# Tuning a nanobody against dihydroorotate dehydrogenase

The target was a protein from Hyphomicrobiales annotated as dihydroorotate dehydrogenase, possibly a single domain of it.

Target sequence: MSNTNTRLIYKIATPVSLAAARHSGRYDGMAVDAADGYMHFSTAAQLGETLRLHFKGQSDLVILAVRTSDLAEHLLWEPSRGGQLFPHLHGGPLEMGAVEWEASVSVDDEGNCTLPEAVE

The site combined helical residues (Val32, Asp36, Thr50, His54), a strand running from Leu76 to Arg81, and loop residues including Tyr38, His40 and Phe55.

Starting nanobody: ELQLVESGGGLVQAGGSLTVSCAASGRTFGIARMGWSRQAPGKERELVAVIFDNGIIRYADTVKGRFTISRDNAKNTLYLQMNSLKPEDTAMYYCAANLDDDEYTTYWGQGTQVTVSG

The two are predicted to dock like this:
């Protein structure tokens, strides 16, 4: 039910969506996460295509690298784009203590971006 | 375009049962997940149950053991069987779906009202 060999997964966020979490320590996610009832993450291999397909023309995005070991049984791998399993966090906000690093990215109008070098 | 229409809502006494349905039409291939969310007056919409195209099912803690989600692919219909209903289950129940080529767009129905009295 899980990919236990994946150390880090990646959340695409914005400074606006993170503002409250900077003080509370708990991140509620983006609008799509609230709509779907679980927080969407990507693996390193999935992240670039997610940015290209869904975040064109968006500057000031923030990538949160999150330790899977800190999410425990609430992290589930469920089918999404192309039938691939994607990591989803169920059951509550992301505790910001699980974030190992974060970095800014921008996606141009054609969907191009340079991923942070630390993305594994 | 994928369209979702709920039906089967109504008034039921506490402890009773009710099944709501969601008929999908239009572009019905490639649905990665379907689910039910509900919104009570003055509250935020919350996920109730979700079924993914590989058969994985998840329920909100508040409904586990009482509600059953199922999907009939031949009829393109999603069901939610609700048993042991409580007044706090009173809400507008919405069908939701995401397609496997646009997981960041959620399609919603108009909702069907479930009211639990007593």
């Amino acid at each position: 039910m899980s990919n236990t060999n994946t150390r880090l997964i990646y959340k695409i966020a914005t400074p606006v969506s993170l503002a409250a979490a900077r003080h509370s320590g708990r991140y509620d996610g983006m609008a799509v996460d609230a709509a779907d009832g679980y927080m969407h993450f990507s693996t390193a291999a999935q992240l670039g295509e997610t940015l290209r397909l869904h975040f064109k023309g968006q500057s000031d995005l923030v990538i949160l690298a999150v330790r899977t070991s800190d999410l425990a049984e609430h992290l589930l791998w469920e089918p999404s784009r192309g039938g691939q399993l994607f990591p989803h966090l169920h059951g509550g906000p992301l505790e910001m203590g699980a974030v190992e690093w974060e970095a800014s990215v921008s996606v141009d109008d054609e969907g191009n971006c340079t991923l942070p070098e630390a993305v594994e | 375009e994928l369209q979702l229409v709920e039906s089967g809502g109504g008034l039921v006494q506490a402890g009773g049962s009710l099944t709501v349905s969601c008929a999908a039409s239009g572009r019905t291939f490639g649905i990665a997940r379907m689910g039910w969310s509900r919104q009570a007056p003055g509250k935020e919409r919350e996920l109730v149950a979700v079924i993914f195209d590989n058969g994985i099912i998840r329920y909100a803690d508040t409904v586990k053991g009482r509600f059953t989600i199922s999907r009939d692919n031949a009829k393109n219909t999603l069901y939610l069987q609700m048993n042991s209903l409580k007044p706090e289950d009173t809400a507008m129940y919405y069908c939701a779906a995401n397609l496997d080529d646009d997981e960041y767009t959620t399609y919603w129905g108009q909702g069907t009202q479930v009211t639990v009295s007593g």

Numbering runs sequentially along each chain and follows no antibody scheme. In each trial, a script applied swaps to the incumbent, the best design so far. Every structure and every effect on binding described here was computed, and none was measured.

## 1. D102L+E103P

These CDR3 swaps were predicted to be deleterious. The binder's Glu103 had hydrogen-bonded to target His54 and formed a salt bridge with target Arg81, while its Asp102 only grazed that histidine. Proline can make neither bond, which may have mattered here, but the variant could not be placed reliably.

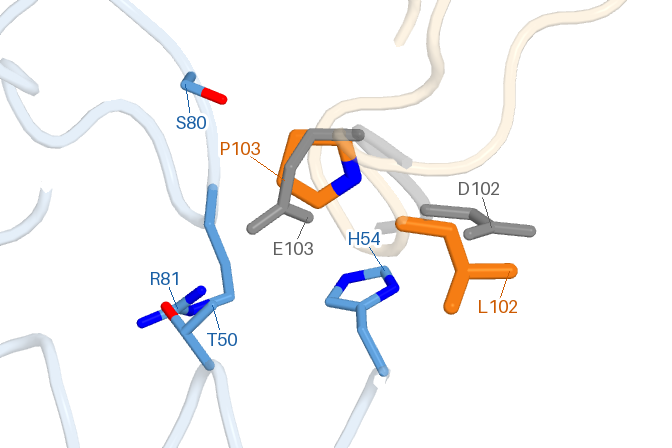
D102L+E103P, with old side chains in gray, new ones in orange, and target Thr50, His54, Ser80 and Arg81 in blue. The close-ups each come from a single predicted structure, whose polar contacts are dashed; some don't hold up in repeat predictions, and the text doesn't count them.

## 2. F52R+D100Y

Computed binding went down sharply. In CDR2, Phe52 had rested against target Tyr38, Glu78 and Pro79, while CDR3's Asp100 shared a backbone hydrogen bond with target Gly82. No convincing pose remained. A flexible, charged arginine may have been a poor substitute for the flat ring, although the swaps were not separated.

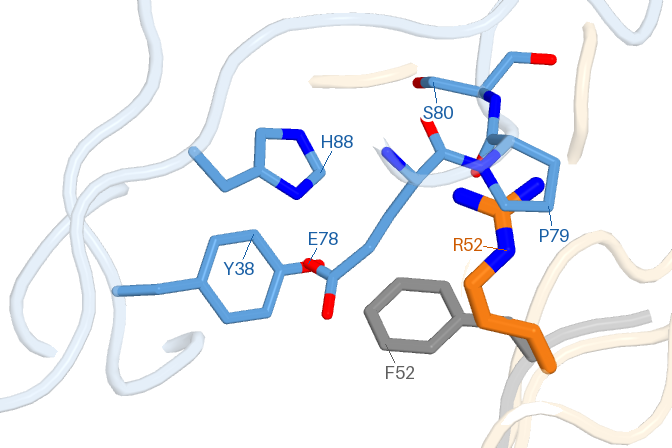
F52R overlaid on the earlier pose, near target Tyr38, Glu78 and Pro79.

## 3. M34I+N54D+E103P

Predicted affinity was lower, and the binding mode became uncertain. The binder's Met34 had made no lasting contact, while its Asn54 lay against target Pro79. Putting a charge beside that proline could have been costly, as could removing the polar bonds of binder Glu103.

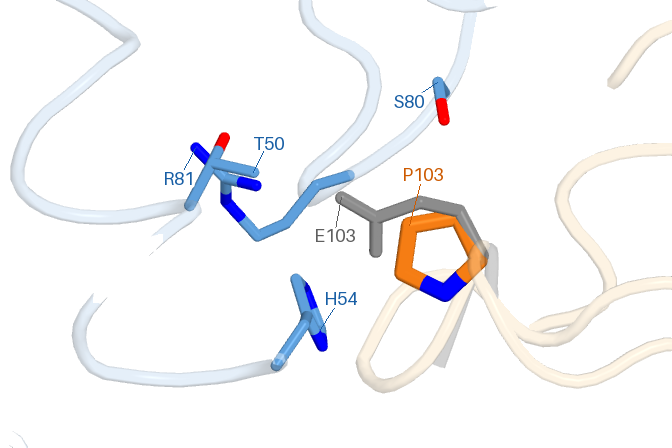
E103P beside target Thr50, His54, Ser80 and Arg81.

## 4. D102L+E103W

The modelled interface deteriorated badly, leaving no dependable pose. This variant differed from trial 1 only in having tryptophan rather than proline at binder position 103. Both gave up the salt bridge to target Arg81, so the larger loss suggested that the bulky ring was harder to accommodate.

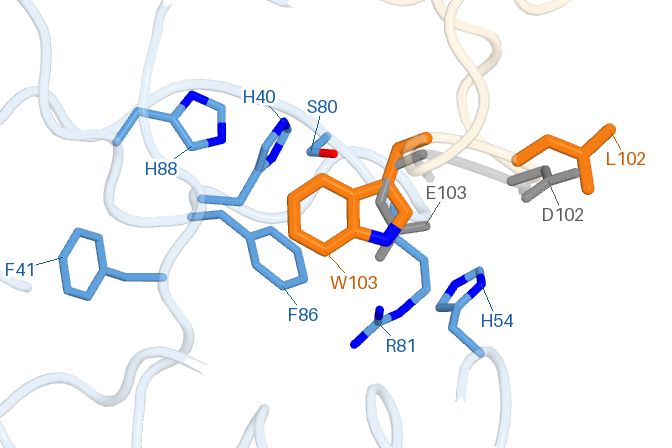
D102L+E103W among target His40, His54, Arg81 and Phe86.

## 5. R33F+N98L

This pair was predicted to destabilize the complex severely. The binder's Arg33 had formed a salt bridge with target Asp36, and its Asn98 sat at the edge of the same acid. Hydrophobic replacements offer a carboxylate no polar partner, a plausible explanation that the uncertain structure could not confirm.

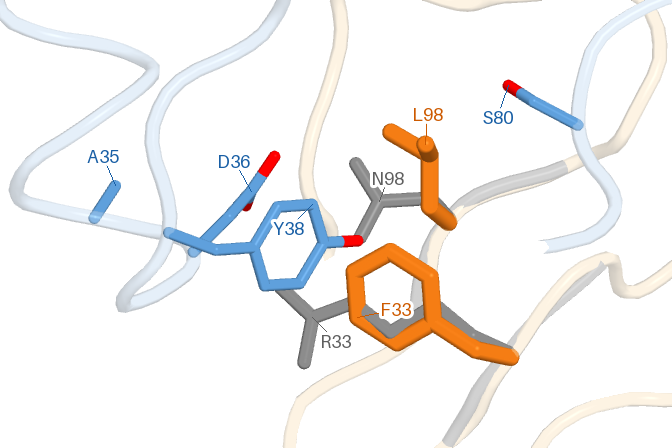
R33F+N98L superimposed on the earlier pose, with target Ala35, Asp36, Tyr38 and Ser80.

## 6. F52Y+D102N

The swaps were predicted to be neutral and were not kept. The binder's new Tyr52 hydrogen-bonded to target Glu78 and still lay against target Pro79, while its Asn102 made only glancing contacts. The pose shifted, and binder Arg33 moved its salt bridge from target Asp36 to Glu78. Gains and losses apparently balanced.

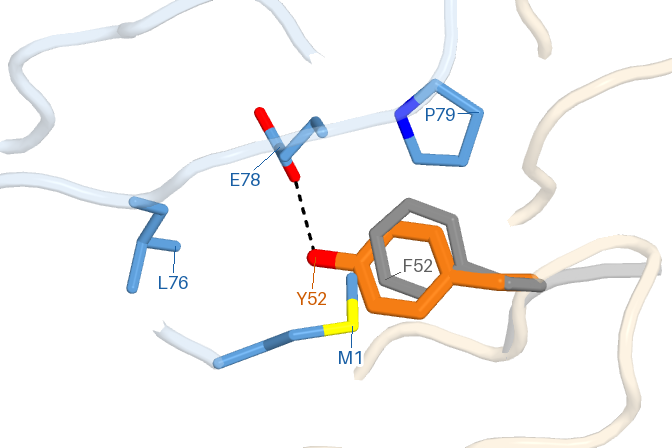
F52Y near target Leu76, Glu78 and Pro79, with the old binder overlaid on the new pose.

## 7. F52W+I56N

Computed binding went down. The binder's Trp52 kept the phenylalanine's partners and also reached target His90, while its Asn56 lost the isoleucine's faint touch on target Pro79. The contacts did not readily explain the decline, and the starting design remained the incumbent.

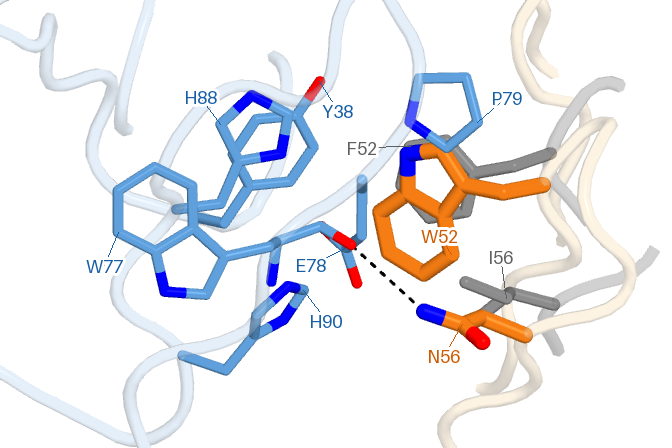
F52W+I56N with target Tyr38, Trp77, Glu78, Pro79 and His90.

## 8. A32N+I56W

The modelled interface improved, making this the new incumbent. In CDR1, Asn32 kept the alanine's contact with target Ser80 and added a hydrogen bond to its backbone. In CDR2, Trp56 settled against target Pro79 and Leu85, where isoleucine had hardly reached the surface. Together, the amide and the broad nonpolar ring seemed to outweigh losses that included binder Arg33's salt bridge to target Asp36.

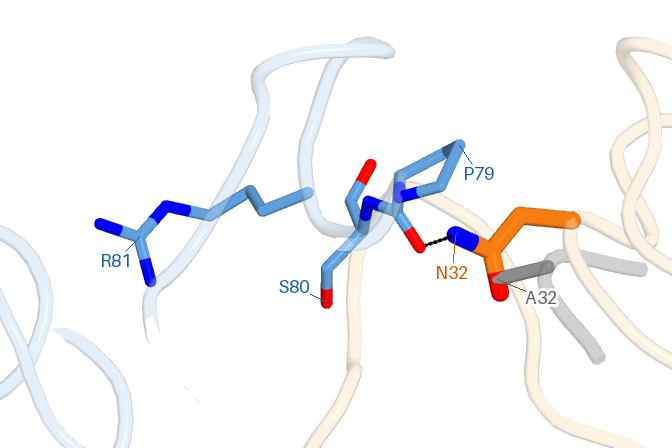
A32N beside target Pro79, Ser80 and Arg81.

## 9. N32F+W56I+T106S

Predicted affinity was far lower. The pose moved, and none of the new side chains held a steady contact. The edited positions lost their hydrogen bonds to target Ser80 and Asp36, along with their packing against target Pro79 and Leu85. Any of these losses could have contributed.

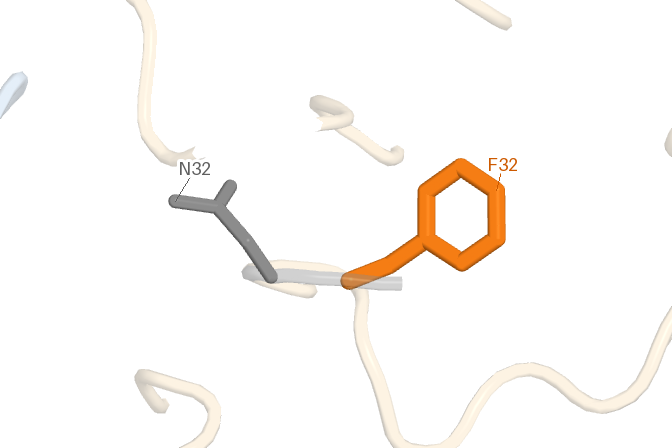
N32F with the old binder overlaid on the new pose and no target residue near enough to draw.

## 10. N54W+W56M+D102S

This combination was predicted to be strongly deleterious, and no clear binding mode emerged. The binder's Asn54 and Asp102 had been marginal contacts, whereas its Trp56 covered target Pro79 and Leu85. Methionine may have been unable to replace that flat surface, though new bulk at binder position 54 could also have interfered.

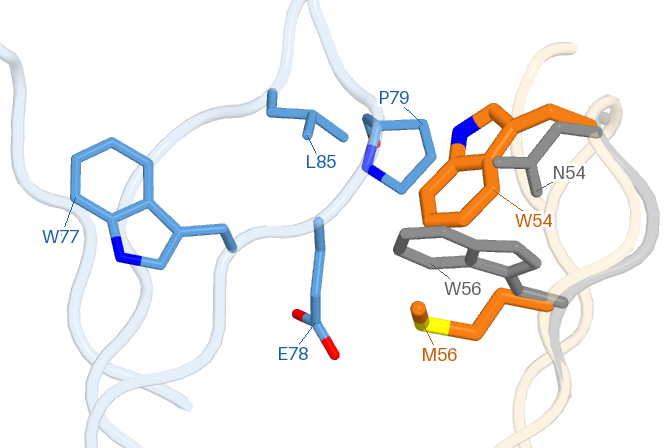
N54W+W56M placed on the earlier pose, by target Trp77, Glu78, Pro79 and Leu85.

## 11. R33T+D100F

Computed binding was essentially unchanged, so the incumbent stayed. The binder's Thr33 lost the arginine's hydrogen bond to target Tyr38, and its Phe100 traded a backbone bond with target Gly82 for packing against Gly82 and Gly83. Binder Asn32 also lost its bond to target Ser80. New packing, including framework Trp108 against target Ala35, perhaps compensated.

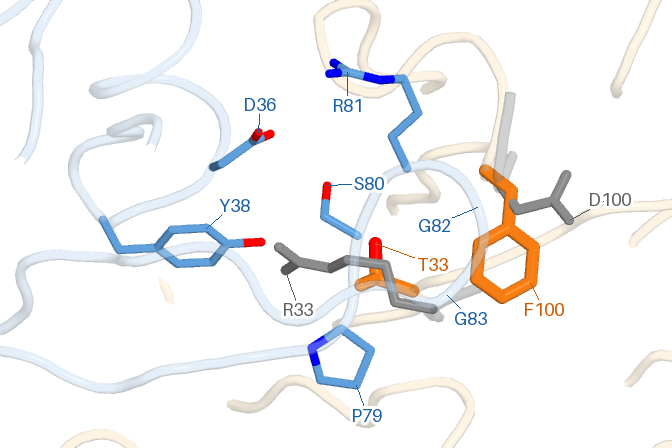
R33T+D100F with target Tyr38, Pro79, Gly82 and Gly83.

## 12. R33Y+F52I

With these swaps, the modelled interface deteriorated sharply and the nanobody had no reliable placement. Its Arg33 had bonded to target Tyr38, and its Phe52 had leaned on target Glu78 and Pro79. Since losing the arginine was tolerated in trial 11, tyrosine's bulk or the missing ring at binder position 52 seemed the likelier cause.

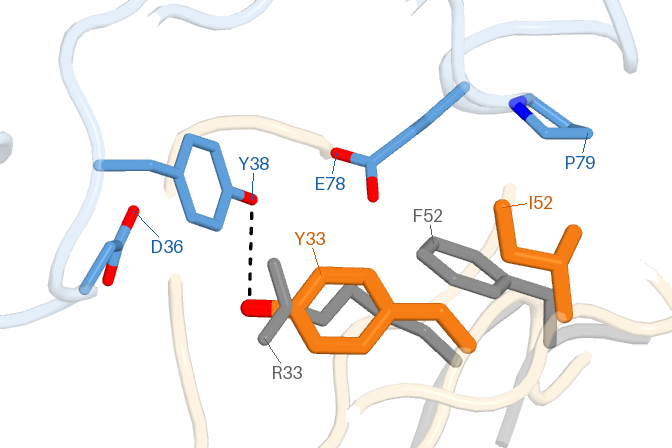
R33Y+F52I near target Asp36, Tyr38, Glu78 and Pro79.

## 13. N54V+E103A

The pair was predicted to destabilize the complex greatly. The binder's Asn54 had only brushed target Pro79, but its Glu103 had both bonded to and packed against target His54 and Arg81. Alanine offers no polar group and little surface, a possible explanation, though there was no trustworthy pose to inspect.

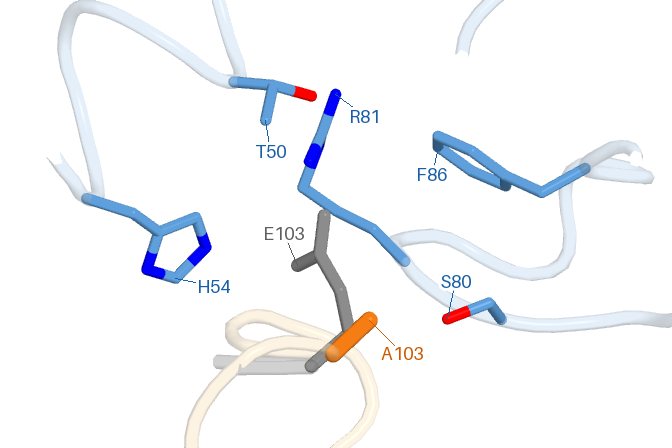
E103A beside target Thr50, His54, Arg81 and Phe86.

## 14. R33Y+E103D+T106M

Computed binding fell steeply, and the pose was unresolved. Each swap altered a hydrogen-bonding residue: binder Arg33, Glu103 and Thr106 had engaged target Tyr38, His54 and Asp36, respectively. Aspartate preserved the glutamate's charge with a shorter reach, but that was not enough in this combination.

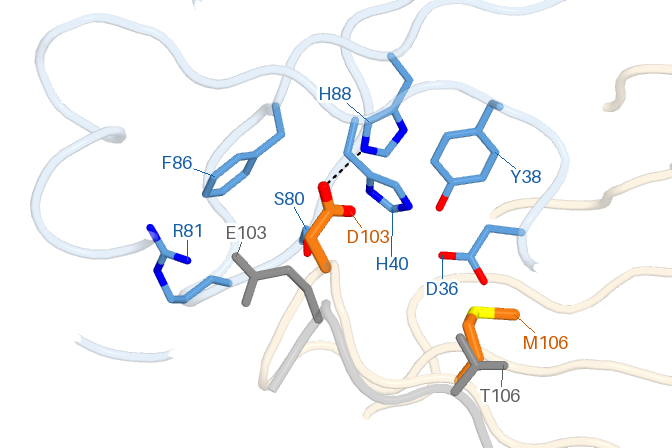
E103D+T106M among target Asp36, Tyr38, His40 and Arg81.

## 15. R33N+Y104M

Predicted affinity was much lower, with no credible pose. The binder's Tyr104 had nestled among target Val32, His40, Thr50, His54 and Phe55, a ring-rich pocket that methionine probably filled less well. Asparagine at binder position 33 may also have fallen short of target Tyr38, the arginine's partner.

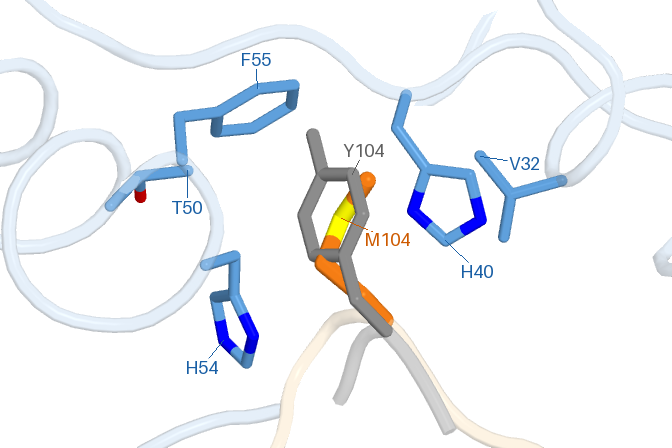
Y104M with target Val32, His40, Thr50, His54 and Phe55.

## 16. N98K+D102N+E103P

These swaps were predicted to be beneficial, and all were carried forward. The binder's Lys98 formed a salt bridge with target Asp36, where asparagine had held no steady contact. Its Pro103 gave up the glutamate's polar bonds but still lay against target His54 and Arg81, and its Asn102 skimmed the histidine.

E103P had been part of the setbacks in trials 1 and 3, so context evidently mattered. The new salt bridge, or the swaps inherited from trial 8, may have made the glutamate dispensable.

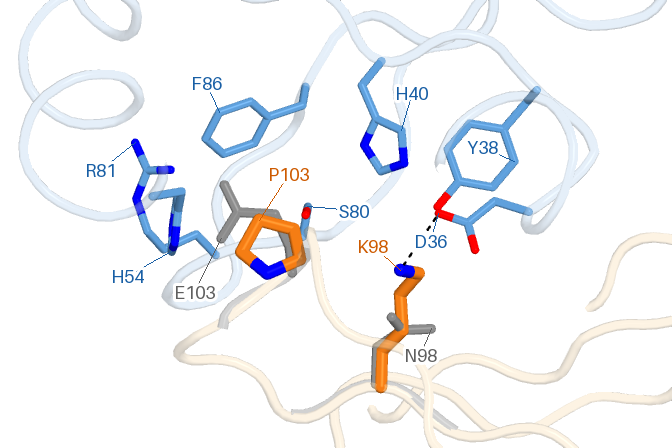
N98K+E103P near target Asp36, Tyr38, His54 and Arg81.

## 17. F29L+M34I

Computed binding went up, and the variant became the incumbent. Neither CDR1 position touched the target consistently, before or after. Nearby, binder Arg33 regained packing against target Tyr38 and lost a hydrogen bond to the backbone of target Pro79. These contacts did little to explain the gain, which might have come from how the loop was supported internally.

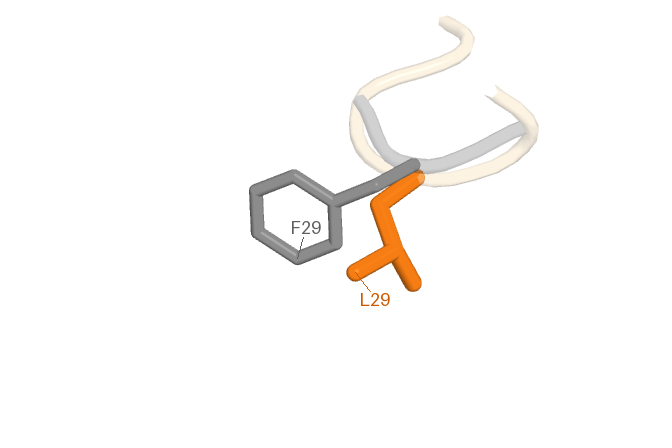
F29L, with no target residue close enough to be shown.

## 18. N32Q+R33L+Y104N

The modelled interface deteriorated drastically, and no firm pose survived. The binder's Asn32 had bonded to the backbone of target Ser80, its Arg33 had engaged target Tyr38 and Glu78, and its Tyr104 had filled the pocket by target Phe55. A small amide probably left that pocket underfilled, although the CDR1 swaps may have shared the blame.

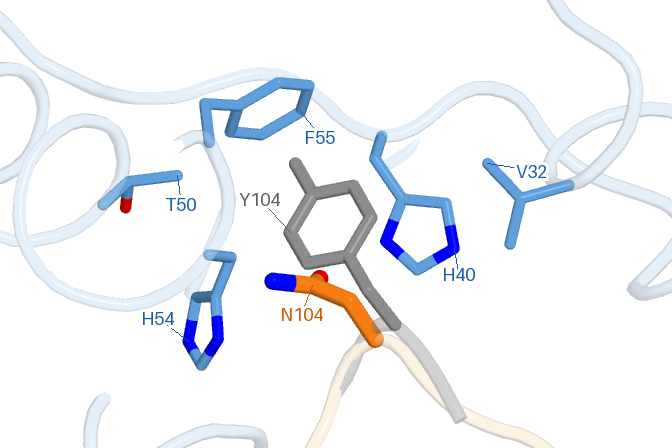
Y104N overlaid on the earlier pose, among target Val32, His40, Thr50, His54 and Phe55.

## 19. W56T+N102D

This pair was predicted to be highly deleterious. The binder's Asp102 kept the hydrogen bond and packing that Asn102 had by now established with target His54. Its Thr56, however, lost the tryptophan's hold on target Pro79 and Leu85, and its Arg58 lost a salt bridge to target Glu78. That pointed toward the missing tryptophan, without ruling out the added negative charge.

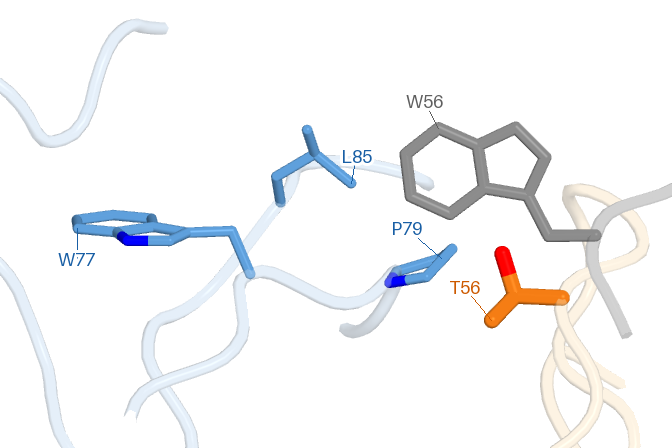
W56T beside target Trp77, Pro79 and Leu85.

## The overall best

The best design came from trial 17 and carried F29L+A32N+M34I+I56W+N98K+D102N+E103P. Its interface was modelled with confidence, and its predicted affinity was far higher than that of the starting nanobody.

Final sequence: ELQLVESGGGLVQAGGSLTVSCAASGRTLGINRIGWSRQAPGKERELVAVIFDNGWIRYADTVKGRFTISRDNAKNTLYLQMNSLKPEDTAMYYCAAKLDDNPYTTYWGQGTQVTVSG

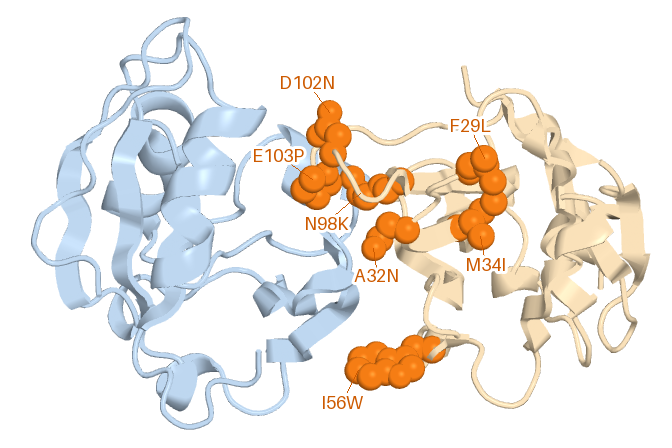
The whole final complex, with the target in pale blue, the binder in pale orange and side chains that differ from the start as orange spheres.

## What this target wants from a binder

The predictions favored aromatic side chains on both parts of the site. The binder's Tyr104 filled the pocket around target His40, His54 and Phe55, while its Phe52 and Trp56 covered the strand surface around target Pro79. Tyrosine also appeared tolerable at binder position 52.

Around those rings, they favored matched polar partners: binder Lys98 and Thr106 for target Asp36, and binder Arg33 and Arg58 for target Glu78. Small amides at binder positions 32 and 102 bonded to the target's Ser80 backbone and His54. A compact proline suited binder position 103 in the company of Lys98 and Asn102, and binder Leu29 and Ile34 helped as a pair without steady target contact.

The predictions disfavored variants that removed the rings at binder positions 52, 56 or 104, put an aromatic at 33, or placed tryptophan, alanine or aspartate at 103. Because swaps always came in groups, these preferences are inferences from combinations, and each would need testing alone.